Designing a minibinder for a Parabacteroides methyltransferase

The target is methylated-DNA--[protein]-cysteine S-methyltransferase from Parabacteroides, a member of a family of DNA repair proteins. Its site combines strands and loops with parts of neighbouring helices, and faces a 66-residue binder with two helices.

Target sequence: MKDSVSIQIKEIRPDELSAYCHGLTITYGCATSLFGPLLVAYVPDGICYLSFVDDNLEEQLKELKNSWPGATLSPETQQQTQTLLSLLQETNSEIPILSVCLSGTDLQRQVWKALLQVHKGETTSYTQIAQTVGRPKAVRAVASAIGKNPVSWIIPCHRILHKDGSLSGYRWNAKRKQQLLDWERTK

Starting binder: NSEKEEILRFLDREMRKVLRSQRRLSDAFSKSRGAISEEDYKEAADALDKEFNVLMKLYHEVEAAQ

Folding the sequences together gives this model.
């Protein structure tokens, strides 16, 4: 089973973050996916945030701003987020290329990139991701990094399960995680 | 300032209402077992998204106003 999109990653290391955020405007939008409403945000180098929206939109925007200190948040003026959802949800004749921009600790970025190796229709365990990033004894820290994934769905934290196959809590509820996994199996 | 804060609270409440409707629509679609087509779902979702995005724009404009 092939992935629906191809991901290009731009990383902003901690020592680069202050300069990157100088004069930075982050645009954001909300659109309703097959699995519920999403908040998506963008920097010039790509998508920097994607998460399902719960009752705590204000906290999500604060989390976003904390990840990019000093940036100005502005609502999108075009239907960029609806266009993104169309690319994610529809069968495309050619696999689109999406640019994603990640900030965070070295461990976080390492873990998030490792998640990209878990392809559509596959699942793996938190323990296996810890092994993949060379930290087999730090499963709790790796799980924490997975839970802080800034770009859900695109960086596929929903494909990570406990070893017994049970769903874990993460940014969105277990029902939504199962719905997305089931949907990916049939597309 | 008190009026600005009052308007912002009103807009926040309205955005939360739309958000609940978006979530309920998604849940209804999932539970419908095909009775709601994807096309009809997308049309309903687009209408709610438009309302939400207008409210967000208004909130931003009021927040930025002097």
């Amino acid at each position: 089973m092939k992935d629906s999109v191809s991901i290009q990653i731009k990383e902003i290391r901690p020592d680069e973050l202050s300069a990157y955020c100088h004069g930075l405007t982050i645009t954001y939008g909300c659109a309703t996916s097959l699995f519920g409403p999403l908040l998506v945000a963008y920097v010039p180098d790509g998508i920097c945030y994607l998460s399902f929206v719960d009752d705590n939109l204000e906290e999500q925007l604060k989390e976003l701003k904390n990840s990019w200190p000093g940036a100005t948040l502005s609502p999108e003026t075009q239907q960029q987020t609806q266009t993104l959802l169309s690319l994610l949800q529809e069968t495309n004749s050619e696999i689109p290329i999406l640019s994603v921009c990640l900030s965070g600790t070295d461990l976080q970025r390492q873990v998030w990139k490792a998640l990209l190796q878990v392809h559509k229709g596959e699942t793996t365990s938190y323990t296996q991701i810890a092994q993949t990033v060379g930290r087999p004894k730090a499963v709790r820290a790796v799980a924490s990094a997975i839970g802080k994934n800034p770009v859900s769905w695109i960086i596929p934290c929903h494909r990570i399960l406990h070893k017994d196959g049970s769903l874990s809590g993460y940014r969105w509820n277990a029902k939504r995680k199962q719905q997305l996994l089931d949907w990916e199996r049939t597309k | 300032n008190s009026e600005k804060e009052e308007i912002l609270r009103f807009l926040d409440r309205e955005m939360r209402k739309v958000l609940r409707s978006q979530r309920r629509l998604s849940d209804a679609f999932s539970k419908s077992r095909g009775a709601i087509s994807e096309e009809d779902y997308k049309e309903a979702a687009d209408a709610l998204d438009k309302e939400f995005n207008v409210l967000m724009k208004l909130y931003h404009e009021v927040e930025a106003a002097q």

Every structure and binding effect here is a computer prediction rather than a measurement. Each step changes the binder and is compared with the current lead, initially the starting design.

1. Q: Briefly: H60Y and predicted binding? A: Essentially no effect. The binder's His60, in helix 2, rests against the target's Ser74 and Pro75, and tyrosine does the same. Either flat ring seems to suit this spot. The lead keeps histidine.

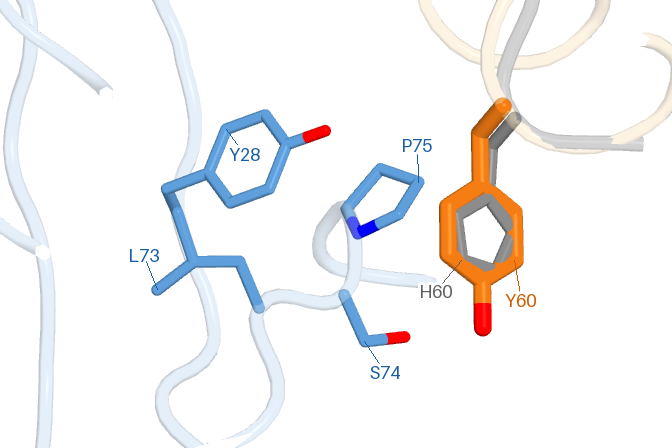
H60Y near the target's Tyr28, Leu73, Ser74 and Pro75, with the old side chain gray, the new one orange and target residues blue. Only one of the repeated predictions is pictured each time, with dashes for its possible hydrogen bonds; the text follows the consensus of the predictions, so the two can differ.

2. Q: Is R16N predicted to hurt binding? A: No, it is essentially unchanged. The binder's Arg16, in helix 1, only grazes the target's Glu58, and asparagine makes no lasting contact, so there is probably little to lose. The change is dropped.

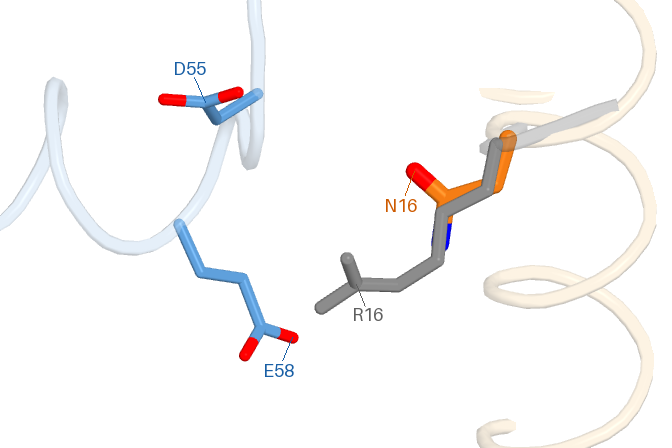
R16N beside the target's Asp55 and Glu58.

3. Q: Is predicted binding lower or higher after K57Q? A: Higher. Lysine and glutamine at this helix 2 position both just brush the target's Pro75. Elsewhere the binder loses a hydrogen bond from Ser26 and a salt bridge from Asp27, so the contacts do not explain the gain. K57Q joins the lead.

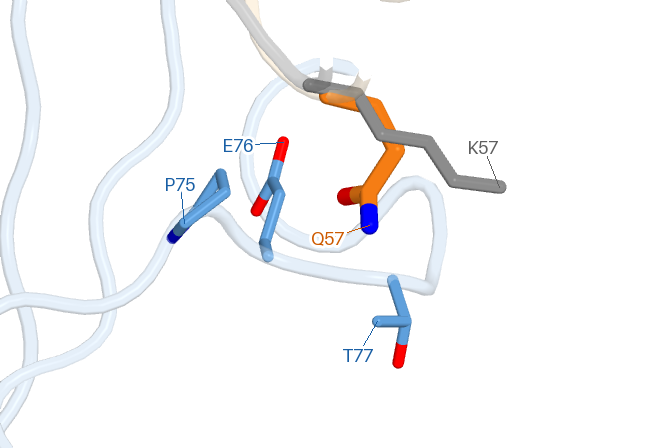
K57Q beside the target's Pro75, Glu76 and Thr77.

4. Q: Briefly: Q22M+R23Q and predicted binding? A: The pair improves it. In helix 1, Met22 replaces glutamine's hydrogen bond to the target's Thr32 with nonpolar contact, still touching Pro37. Gln23 gives up arginine's contacts with the target's Asp54 and Asp55, including a salt bridge, but hydrogen-bonds to Arg176. The binder's Ser26 also gains backbone hydrogen bonds to the target's Ser33 and Gly36. A closer fit to this loop may help, as may removing a positive charge near Arg176. Both changes are kept, with their shares of the gain unknown.

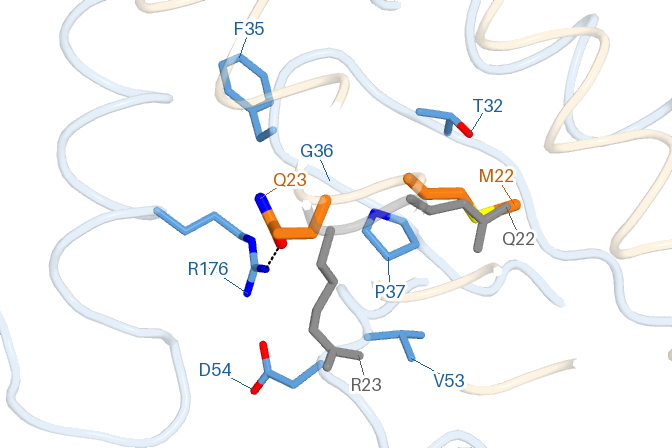
Q22M+R23Q among the target's Thr32, Phe35, Gly36, Pro37, Val53, Asp54 and Arg176.

5. Q: Does M22Q+F29Y+Y41F hurt modelled binding? A: No, it stays about level. The restored Gln22 touches the target's Thr32 and Pro37 and again hydrogen-bonds to Thr32. The binder's rings at 29 (helix 1) and 41 (helix 2) still lie against the target's Leu34, though Phe41 lacks tyrosine's hydrogen bond to the target's Ser33 backbone. Unless effects cancel, neither methionine nor that hydroxyl is essential. The lead is unchanged.

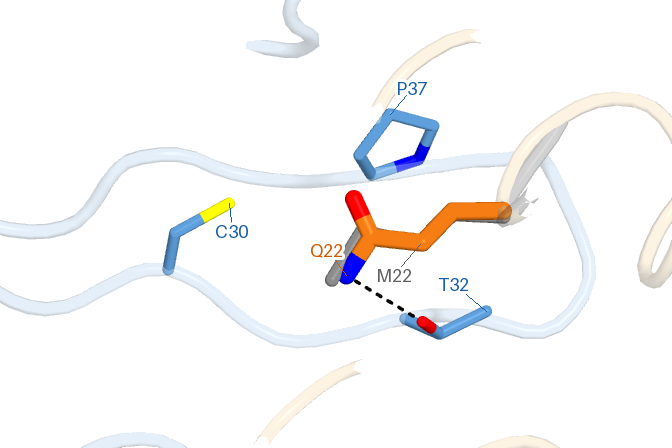
M22Q with the target's Cys30, Thr32 and Pro37.

6. Q: Is binding expected to be lower or higher after R16N+L19Q+M56F? A: Much lower, and the binder can no longer be placed reliably. In the current lead, Leu19 of helix 1 covers the target's Pro37 and Val53, while Met56 of helix 2 meets its Tyr28 and Pro75. Glutamine may be too polar for the first patch, or phenylalanine too bulky for the second. R16N, harmless alone in step 2, is a less likely cause. None is kept.

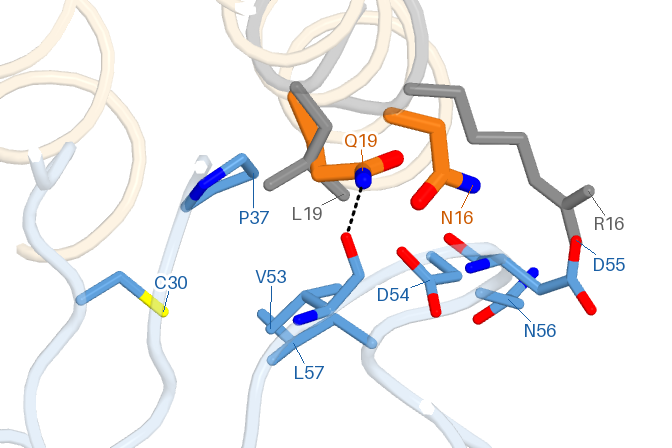
R16N+L19Q near the target's Cys30, Pro37, Val53, Asp54, Asp55, Asn56 and Leu57.

7. Q: Briefly: D27W+D46H and predicted binding? A: The pair impairs it. In helix 1, Asp27 only skims the target's Lys175 and Gln179, and tryptophan finds no stable partner. In helix 2, His46 loses aspartate's hydrogen bond to the target's Gln82. The binder's Gln23 also lets go of the target's Arg176. These losses may outweigh its new backbone bonds to the target's Val53 and Asp54. Both changes are dropped.

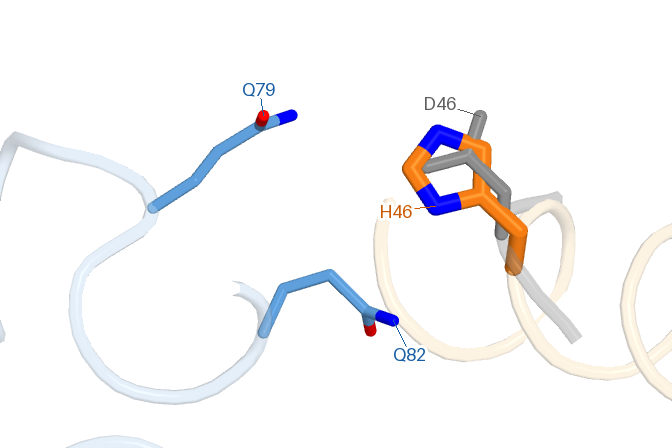
D46H beside the target's Gln79 and Gln82.

8. Q: Is D46G+L48Y predicted to hurt binding? A: Yes, it weakens it. Gly46 has no side chain to reach the target's Gln82, and its flexibility may loosen helix 2. The binder's Leu48 has slight contact with the target's Thr32, and the larger tyrosine holds none. Either change could be responsible, and the lead takes neither.

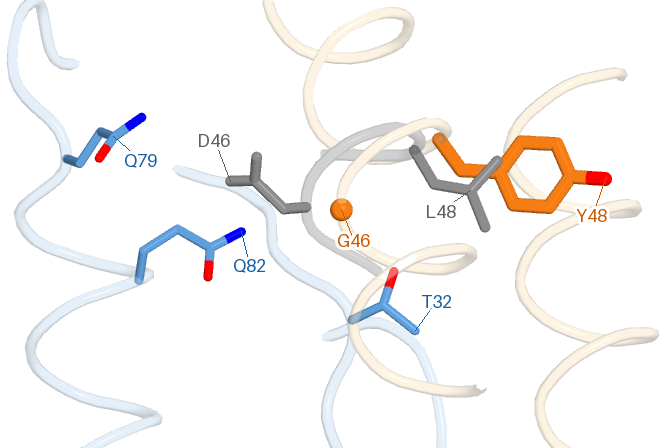
D46G+L48Y with the target's Thr32, Gln79 and Gln82.

9. Q: Is modelled binding lower or higher after F29Y+D46N? A: Neither; it is essentially the same. The binder's Tyr29 covers the target's Leu34 as phenylalanine does, and its Asn46 preserves the hydrogen bond to the target's Gln82. This suggests position 46 can do without a negative charge. The current lead stands.

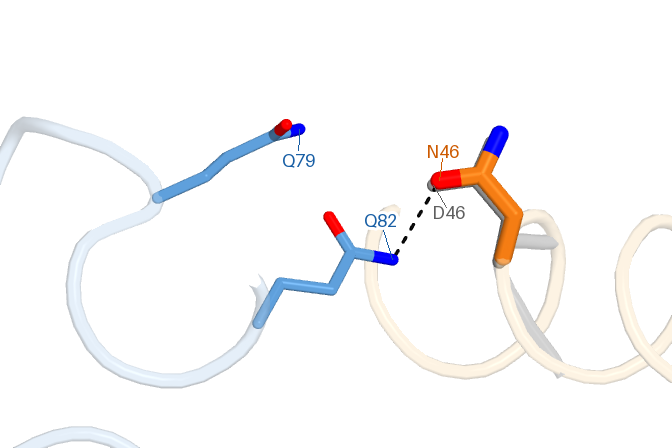
D46N beside the target's Gln79 and Gln82.

10. Q: Briefly: E38F+Y41F+F52M and predicted binding? A: The trio improves it. In helix 2, Glu38 has no lasting partner, whereas Phe38 lies against the target's Leu34 and Glu90. Phe41 loses the hydrogen bond to the target's Ser33 but touches both it and Leu34. Met52 keeps phenylalanine's contacts with the target's Cys30 and Leu57, which the binder's Met22 and Leu19, respectively, now reach too. Better burial of Leu34 and a flexible methionine that lets neighbours settle are plausible reasons, though no change is tested alone. All three join the lead.

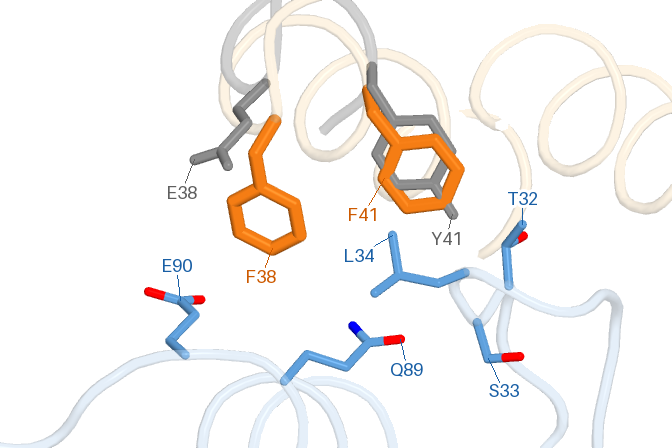
E38F+Y41F with the target's Thr32, Ser33, Leu34, Gln89 and Glu90.

11. Q: Does D12N+R16N hurt predicted binding? A: No, it is about the same. In helix 1, Asn12 replaces a close approach of like charges at the target's Glu58 with hydrogen bonds to Asn56 and Glu58. The binder's residue 16 trades contact with the target's Asn56 for a bond to the Leu57 backbone. Such bonds may merely replace bonds to water. The pair is not kept.

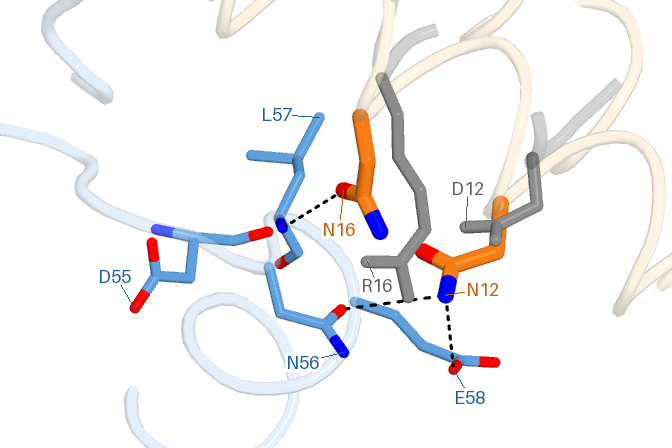
D12N+R16N near the target's Asp55, Asn56, Leu57 and Glu58.

12. Q: Is predicted binding lower or higher after H60Y in the current lead? A: Neither, to any clear degree. As in step 1, both rings sit against the target's Ser74 and Pro75, and the hydroxyl adds no evident contact. The binder keeps His60.

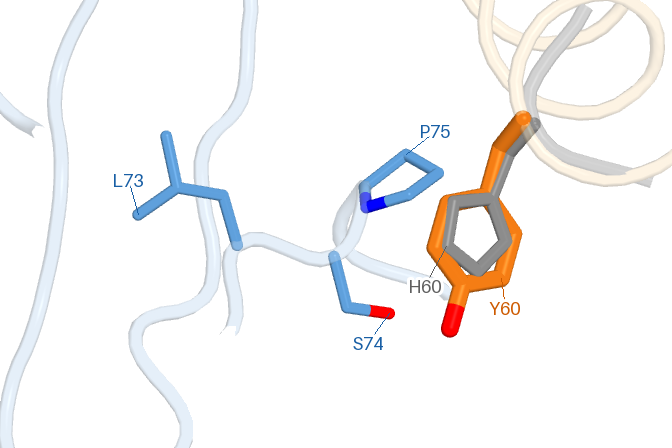
H60Y beside the target's Leu73, Ser74 and Pro75.

13. Q: Briefly: F41L+Q57E and predicted binding? A: The pair impairs it severely, leaving no trustworthy model of the complex. Leucine may cover the target's Ser33 and Leu34 less well than the binder's Phe41 does. The binder's Gln57 only brushes the target's Pro75 and Thr77, but glutamate could bring a negative charge near the target's Glu76. The two causes cannot be separated, and both changes are dropped.

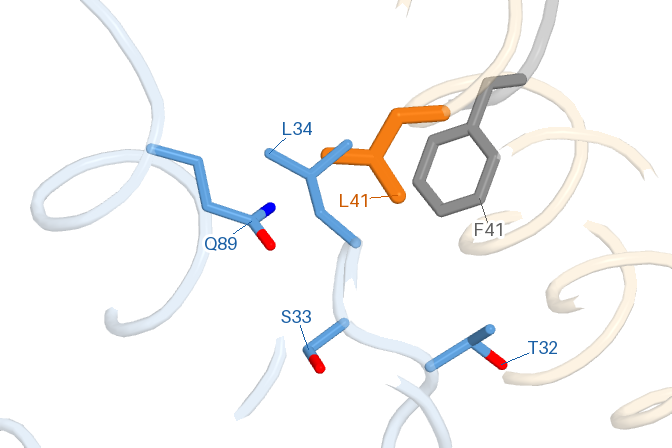
F41L with the target's Thr32, Ser33, Leu34 and Gln89.

14. Q: Is D46E+Q57R expected to hurt binding? A: No, it is essentially unchanged. The binder's Asp46 now only grazes the target's Gln82, and the longer glutamate makes fuller contact. Arg57 likewise reaches the target's Pro75 and Thr77 better than glutamine, without a net gain. Since arginine appears tolerated, charge removal alone is a doubtful explanation for step 3. The lead stays as it is.

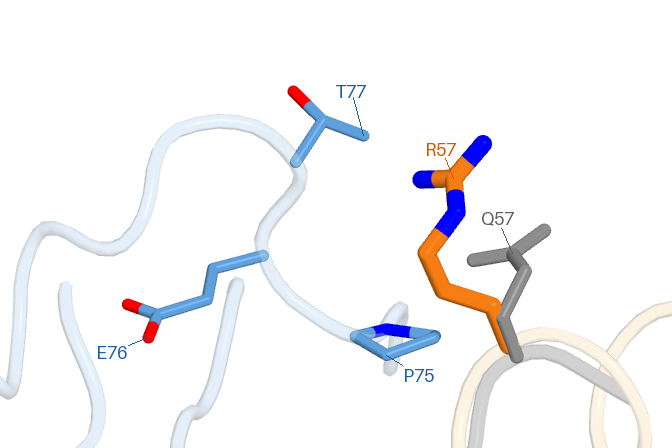
Q57R beside the target's Pro75, Glu76 and Thr77.

15. Q: Is predicted binding lower or higher after A45P? A: Lower. Proline touches the target's Thr32 as alanine does, but the binder's Met22 loses contact with the target's Cys30. Proline cannot donate a backbone hydrogen bond and probably distorts helix 2. Alanine stays.

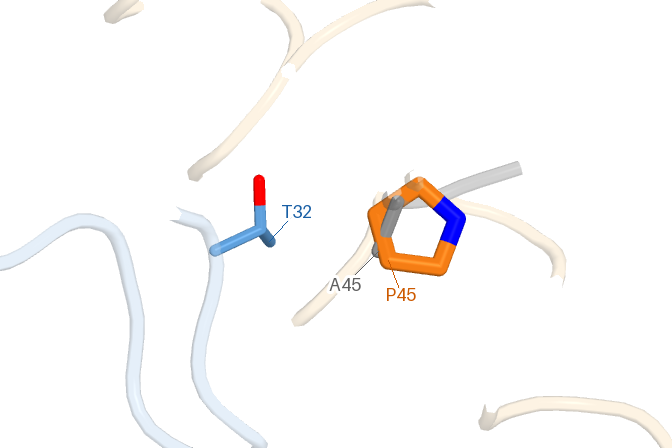
A45P beside the target's Thr32.

The best design is the lead from step 10, carrying Q22M+R23Q+E38F+Y41F+F52M+K57Q. It is predicted to bind far better than the start, with a confidently modelled interface.

Final binder: NSEKEEILRFLDREMRKVLRSMQRLSDAFSKSRGAISFEDFKEAADALDKEMNVLMQLYHEVEAAQ

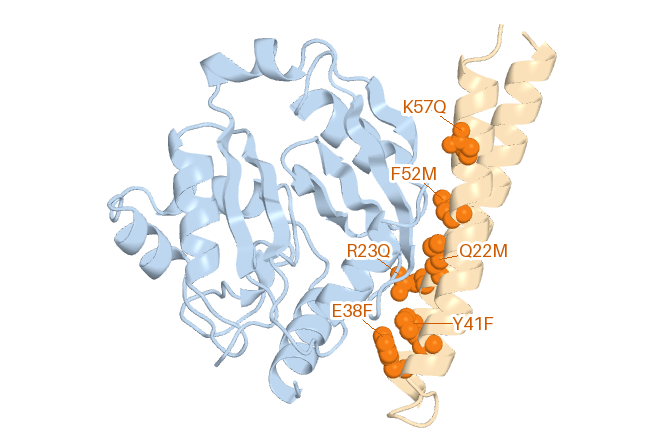
The final complex, with the target pale blue, the binder pale orange and side chains that differ from the start as orange spheres.

What does this target want? The predictions favor nonpolar cover: aromatic rings at binder positions 29, 38 and 41 around the target's Leu34, and Leu19, Met22, Met52 and Met56 over its Tyr28, Cys30, Pro37, Val53 and Leu57. Glutamine may also serve at 22, and histidine or tyrosine suits 60.

The modelled polar links run from the binder's Gln23 to the target's Arg176, Ser26 to the Ser33 and Gly36 backbone, Lys42 to Ser86 and Glu90, and Asp49 to Thr32 and Gln82. Binder position 57 favors glutamine over lysine, and 46 appears to accept aspartate, asparagine or glutamate.

The predictions argue against proline at binder position 45. They also caution against L19Q, M56F, F41L, Q57E, D27W, D46H, D46G and L48Y, although these fare badly only in combinations and none can be blamed alone.